Designing a minibinder against a transcriptional regulator

Target, a transcriptional regulator or possibly one domain of it: MHFDYQQFHIDASPLDEGGRYYARAKIYRRASASGDAVEVKYSGDLGDYPSDVDAMEAAQRWAIQWCDENSA

Starting binder: SRARRKLRSAVRAFIQIAQEYAAFLRKKGKGLSRRRKFAYVRLLGRKYVLFLNAIKRVKGPKRLKRKFRKELKKAYKKYRKELLEIIASQ

In silico complex, binder last:
């Protein structure tokens, strides 16, 4: 799951490990005329979930909150 | 304006997520249980609330915020209907 929010691009794709789903998000500053997208934040492990949908939702929530707090 | 850009970004992010849910259900939905298909409809509702709250937190003119809250609601209704139609077709 990838989407743009404010000046950021977010990768909230869960990691699938044997039927357990681990939430994590990578946040990039969106590419500009002067350069490619650059990773500016990695969430680390946000926990494991019984479904990919739950893991994705958790990662998206975390990433959106981070973007709101760091949009300056 | 900065407020307008933040508000537009919230609506665009919601739409992008909704499109990803629809694309996933079209591509992989036939292999999912009915319960798991409907989980995407519930998630869309959760994302609507998430971005509605993001709009509320933006500092800016009330008229502008009302405009984008309406746009967000319109997008939610459109994509909820689309997800339900995809599920019904499978």
């Amino acid at each position: 799951m990838h989407f743009d929010y404010q000046q950021f691009h977010i990768d909230a794709s869960p990691l699938d490990e044997g039927g357990r789903y681990y939430a994590r998000a990578k946040i990039y500053r969106r590419a500009s005329a002067s350069g490619d997208a650059v990773e500016v934040k990695y969430s680390g492990d946000l926990g494991d979930y019984p479904s990919d949908v739950d893991a994705m939702e958790a990662a998206q929530r975390w990433a959106i909150q981070w973007c709101d707090e760091n949009s300056a | 304006s900065r407020a307008r850009r933040k508000l537009r970004s919230a609506v665009r992010a919601f739409i992008q997520i909704a499109q990803e849910y629809a694309a996933f259900l079209r591509k992989k939905g036939k292999g999912l249980s009915r319960r798991r298909k409907f989980a995407y409809v519930r998630l869309l509702g959760r994302k609507y609330v998430l971005f509605l709250n993001a709009i509320k937190r933006v500092k800016g003119p009330k008229r502008l915020k009302r405009k984008f809250r309406k746009e967000l609601k319109k997008a939610y209704k459109k994509y909820r209907k689309e997800l339900l139609e995809i599920i019904a077709s499978q």

All structures and verdicts on binding here came from computation, and none was checked by experiment.

Candidate 1. We began with Arg2Lys in the binder's first helix, where the arginine grazed the target's Ser71 and Ala72. The mutation was predicted to be neutral, and the starting design remained the template. The lysine variant could not be placed reliably on the target, so its contacts offered no explanation.

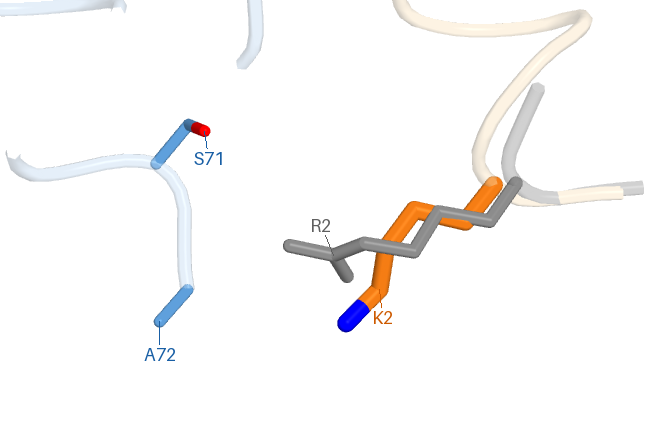
Arg2Lys is shown near target Ser71 and Ala72, with the old side chain in gray, the new one in orange and target residues in blue. Each close-up shows one of several predicted models, with close polar atoms joined by dashes; a bond that most other predictions lack is treated as absent in the text.

Candidate 2. Tyr21Leu, also in the first helix, replaced a tyrosine that lay against the target's Met1 and Met56 and hydrogen-bonded to its Gln60. This was predicted to stabilize the complex, and it became the template. The leucine itself made no lasting contact. Elsewhere, binder Lys6 gained a hydrogen bond to the backbone of target Asp68, binder Arg46 reached target Val53, and binder Ala13 traded target Tyr5 for Phe3. Binder Glu20 and Arg36 let go of target Met1 and Asp52, respectively. Perhaps removing the bulky ring let the helices settle more comfortably.

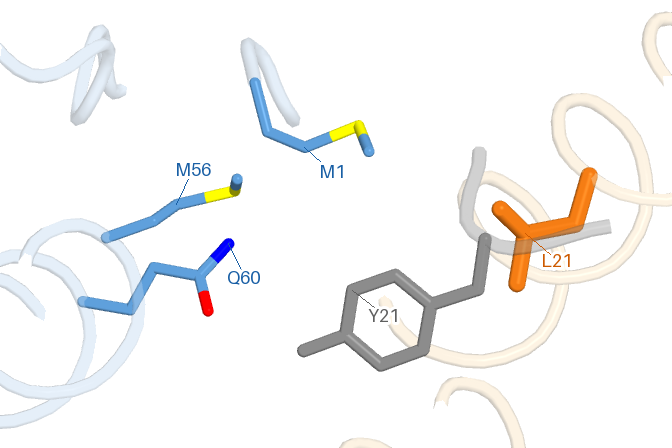
Tyr21Leu is shown with target Met1, Met56 and Gln60.

Candidate 3. In the second helix, Lys47Arg altered a residue that donated a hydrogen bond to the target's Gln60. The prediction was deleterious. Arginine kept that bond and leaned against target Glu57 and Gln60, while binder Arg57 gained a salt bridge to target Asp68. However, the binder's Lys6, Arg46 and Phe51 lost their contacts with target Asp68, Val53 and Phe3, respectively. Accommodating the larger guanidinium group may have cost more than it returned.

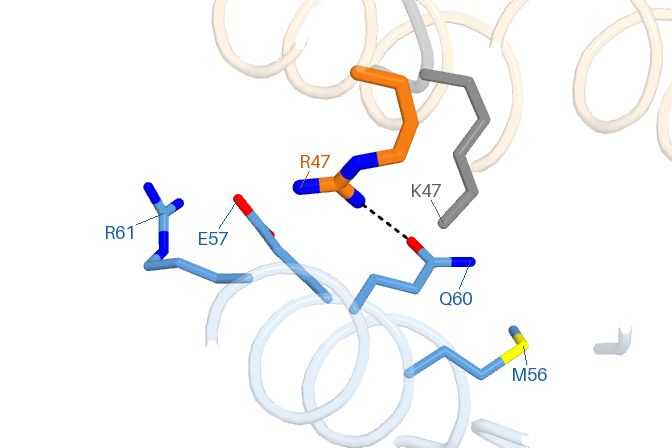
Lys47Arg is shown with target Met56, Glu57, Gln60 and Arg61.

Candidate 4. Glu85Ala removed a negative charge from the third helix, at a position with no persistent hold on the target. Predicted stability was essentially unchanged. The alanine made no contact either, as might be expected so far from the interface.

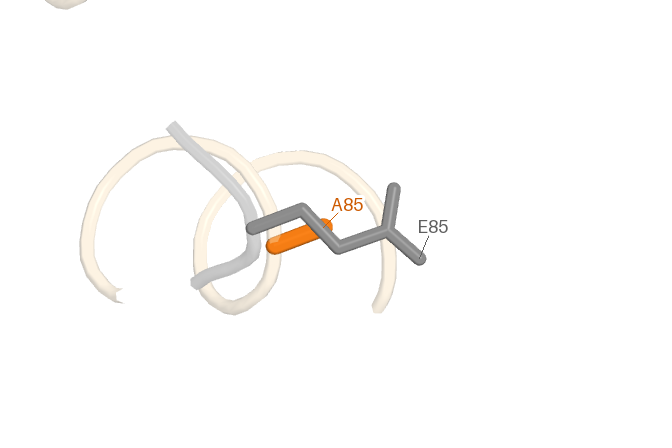
Glu85Ala is shown, with no target residue near enough to draw.

Candidate 5. Arg46Glu reversed a charge in the second helix, where the arginine rested against target Val53 and formed salt bridges with target Asp54 and Glu57. The mutation was predicted to be neutral. The glutamate lay against the like-charged Glu57, and the binder shifted. Its Lys6 and Lys47 lost hydrogen bonds, while its Ala13, Glu20 and Tyr40 picked up packing with target Tyr5, Met1 and Val53, respectively. That packing may have offset the poorer electrostatics.

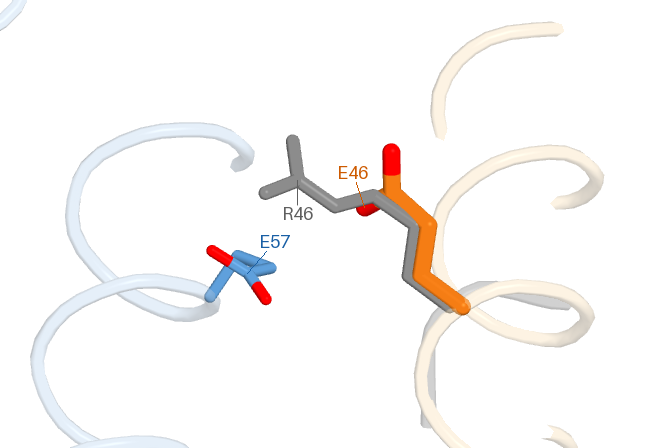
Arg46Glu is shown beside target Glu57, with the old binder overlaid on the new pose.

Candidate 6. Arg80Lys exchanged one basic residue for another in the third helix, where the arginine had no regular partner on the target. It was predicted neither to stabilize nor to destabilize the complex. Lysine likewise stayed clear of the target, which probably explained the indifference.

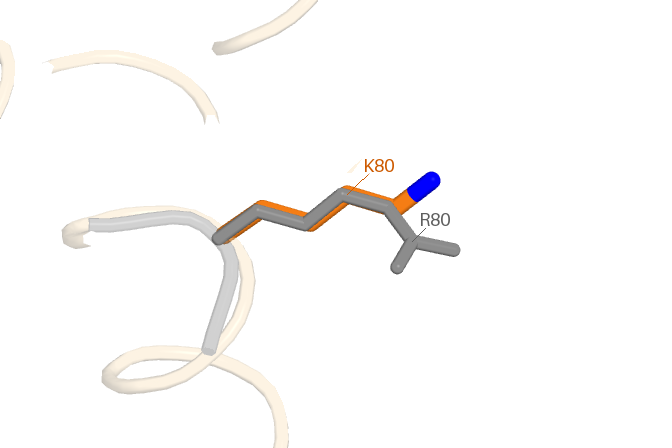
Arg80Lys is shown, with the target too distant to appear.

Candidate 7. Ser9Asn changed a first-helix serine that nestled against the target's Tyr5 and Gln6 and hydrogen-bonded to the Gln6 backbone. A large destabilization was predicted. No trustworthy arrangement of the complex emerged, so the reason could only be inferred. A hydroxyl on a short side chain can bond to a closely approaching backbone, whereas the larger amide may not have fitted.

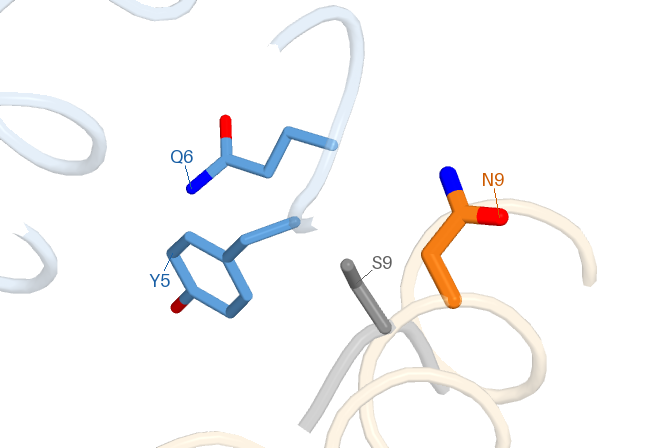
Ser9Asn is shown with target Tyr5 and Gln6.

Candidate 8. With Glu85Lys, we returned to the third-helix glutamate that stood apart from the target. The charge reversal came out as neutral in the prediction. Lysine found no partner, and together with the alanine result this suggested that charge mattered little here.

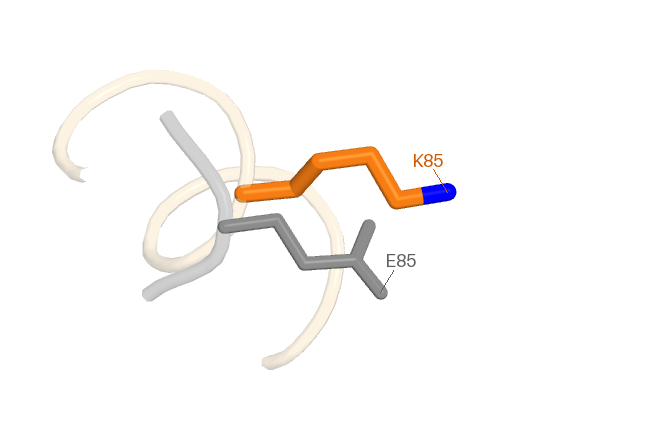
Glu85Lys is shown, without any target residue in range.

Candidate 9. Ala10Gly removed a first-helix methyl group that only brushed the target's Tyr5. This was predicted to destabilize the complex, and the binder's placement became uncertain. Glycine favors helices much less than alanine does, so it may have loosened the segment facing the target's strand.

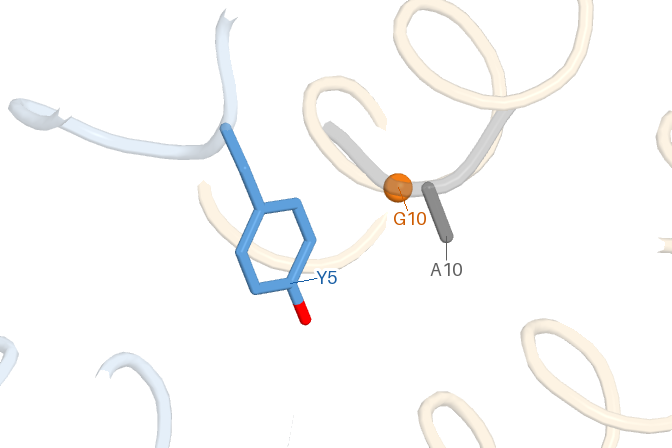
Ala10Gly is shown next to target Tyr5.

Candidate 10. Phe51Tyr added a hydroxyl to a second-helix ring that sat against the target's Phe3 and Ile64. The mutation was predicted to be strongly deleterious. The modelled complex was too uncertain for contacts to be read. Plausibly, the hydroxyl crowded this hydrophobic patch or was buried without a hydrogen-bonding partner.

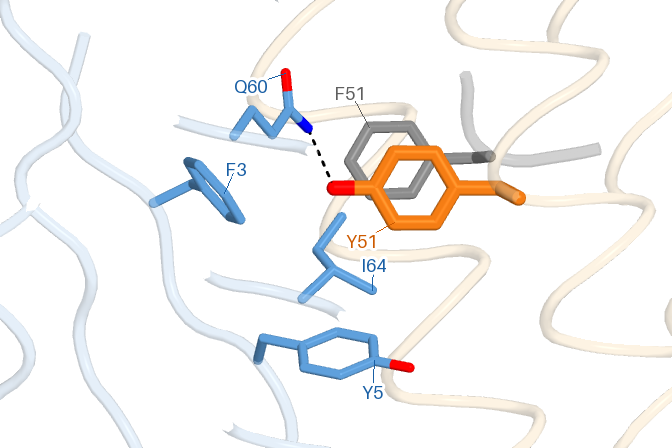
Phe51Tyr is shown with target Phe3, Tyr5, Gln60 and Ile64.

Candidate 11. Ala13Lys placed a long, charged side chain in the first helix, where alanine had touched the target's Phe3. The complex was predicted to be greatly destabilized, and no dependable binding mode was found. A methyl group lets a helix lie close to an aromatic surface, and lysine probably brought too much bulk and charge for that gap.

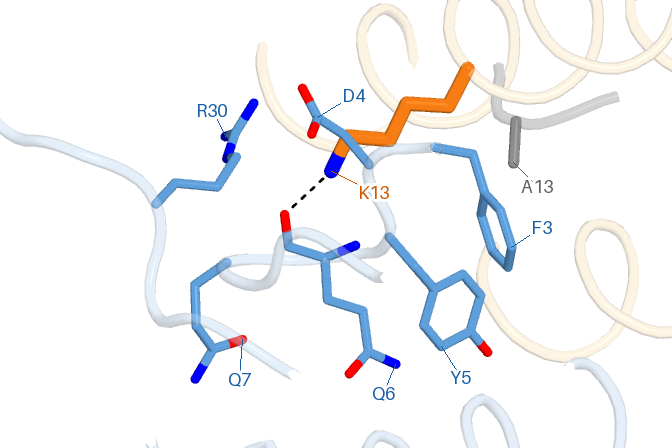
Ala13Lys is shown with target Phe3, Asp4, Tyr5, Gln6, Gln7 and Arg30.

Candidate 12. Phe24Met, farther along the first helix, replaced a ring that made no consistent contact with the target. This was predicted to be strongly beneficial, and it joined Tyr21Leu in the template. The methionine settled against target Met56, and the binder repositioned. Its Glu20 and Leu21 now met target Met1, and its Ala13 moved from target Phe3 back to Tyr5. Binder Lys6 lost its bond to target Asp68, and binder Ser9 its contact with Tyr5. A flexible hydrophobic chain may have followed this methionine-rich surface better than a rigid ring could.

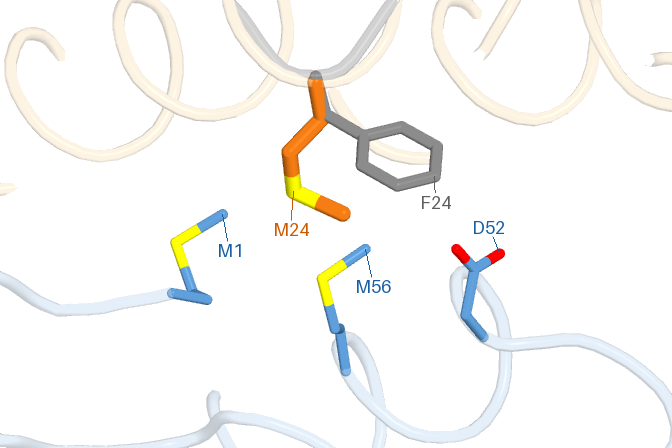
Phe24Met is shown with target Met1, Asp52 and Met56, with the old binder superimposed on the new pose.

Candidate 13. Phe51Leu revisited the second-helix ring, which in the new template contacted target Tyr5 and Ile64. The predicted effect was neutral, so phenylalanine stayed. Leucine kept both contacts, and binder Ala13 additionally touched target Phe3. Alongside the tyrosine result, this suggested that the site needed a nonpolar side chain but not necessarily an aromatic one.

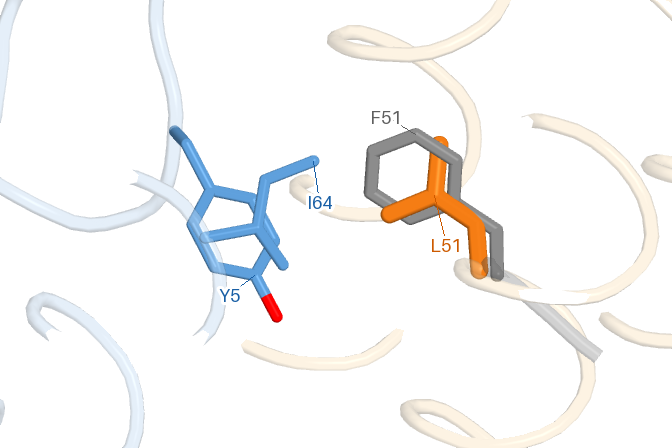
Phe51Leu is shown with target Tyr5 and Ile64.

Candidate 14. Ile17Val trimmed a first-helix residue that fitted against the target's Met1, Phe3 and Gln60. The mutation was predicted to destabilize the complex severely. Valine still touched Met1 and Phe3 but fell short of Gln60. Binder Ala39 lost target Val53, although binder Ala13 gained target Phe3. The shorter side chain probably left a central space underfilled, and valine's weaker preference for helices may have added to the cost.

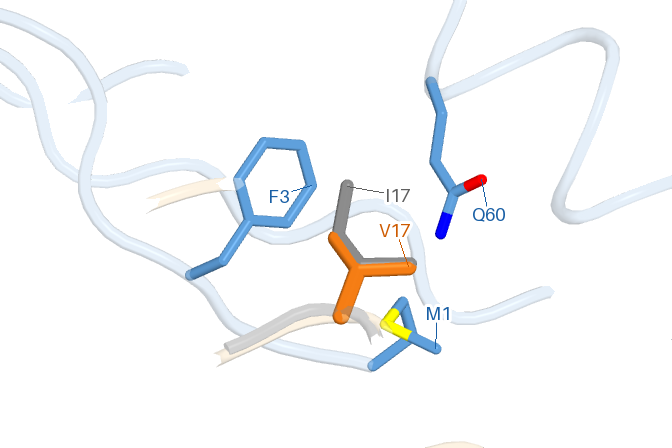
Ile17Val is shown with target Met1, Phe3 and Gln60.

Candidate 15. Ile17Glu put a carboxylate in place of the same isoleucine, amid target Met1, Phe3 and Gln60. It was predicted to be highly deleterious, and the binder could not be positioned with any assurance. Burying a charge is costly, and both substitutions were consistent with a site that needed ample hydrophobic bulk.

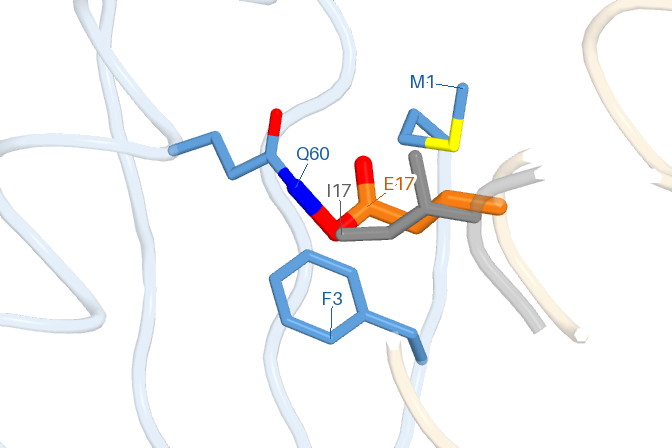
Ile17Glu is shown with target Met1, Phe3 and Gln60.

Candidate 16. Ala54Ile enlarged a second-helix residue that just skimmed the target's Tyr5. This was predicted to stabilize the complex substantially, and it was carried into the template. Isoleucine made only light contact with target Tyr5, Ile64 and Asp68. Binder Lys6 took over the salt bridge to Asp68 from binder Arg57, and binder Glu20 gained a hydrogen bond to the backbone of target His2. The added bulk may have filled space at the edge of the hydrophobic patch, though such faint contacts did not fully explain so large a gain.

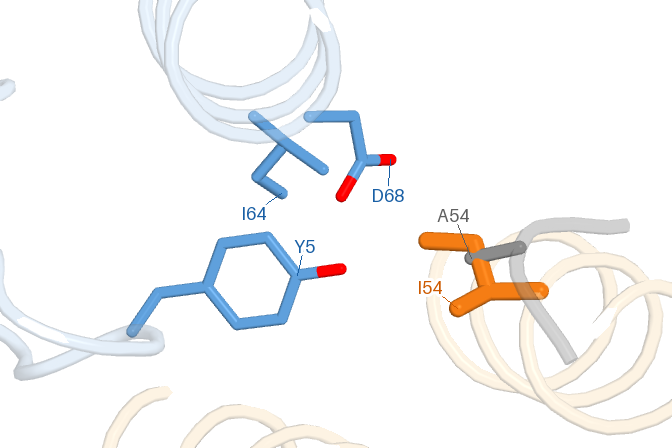
Ala54Ile is shown with target Tyr5, Ile64 and Asp68.

The best design was therefore Tyr21Leu/Phe24Met/Ala54Ile, which had a confidently modelled interface and was predicted to form a far more stable complex than the starting binder.

Its sequence: SRARRKLRSAVRAFIQIAQELAAMLRKKGKGLSRRRKFAYVRLLGRKYVLFLNIIKRVKGPKRLKRKFRKELKKAYKKYRKELLEIIASQ

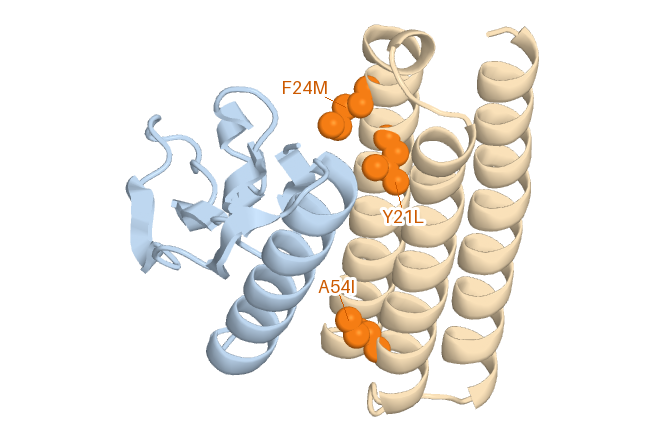
The whole final complex is shown with the target in pale blue, the binder in pale orange and the side chains that differ from the start as orange spheres.

So what did this target want? The predictions favored hydrophobic coverage of its Met1, Phe3, Tyr5, Val53, Met56 and Ile64 by the binder's first two helices. On the binder, that meant isoleucine at 17, leucine over tyrosine at 21, a flexible methionine at 24, phenylalanine or leucine at 51, and isoleucine over alanine at 54. Ala39, Tyr40, Leu43 and Leu50 completed this surface, though they were never varied.

Along the target's opening residues, the predictions favored the binder's small Ser9, Ala10 and Ala13, while its Ser9, Gln16 and Glu20 hydrogen-bonded to the target backbone. Binder Lys6, Arg12 and Arg46 formed salt bridges with target Asp68, Asp4 and Glu57, respectively, although Arg46 tolerated charge reversal in an earlier template. Binder positions 80 and 85 were indifferent to the changes tried.

The changes to avoid, by these predictions, were extra bulk at binder positions 9 and 13, glycine at 10, a shorter or charged residue at 17, arginine at 47 and a ring hydroxyl at 51.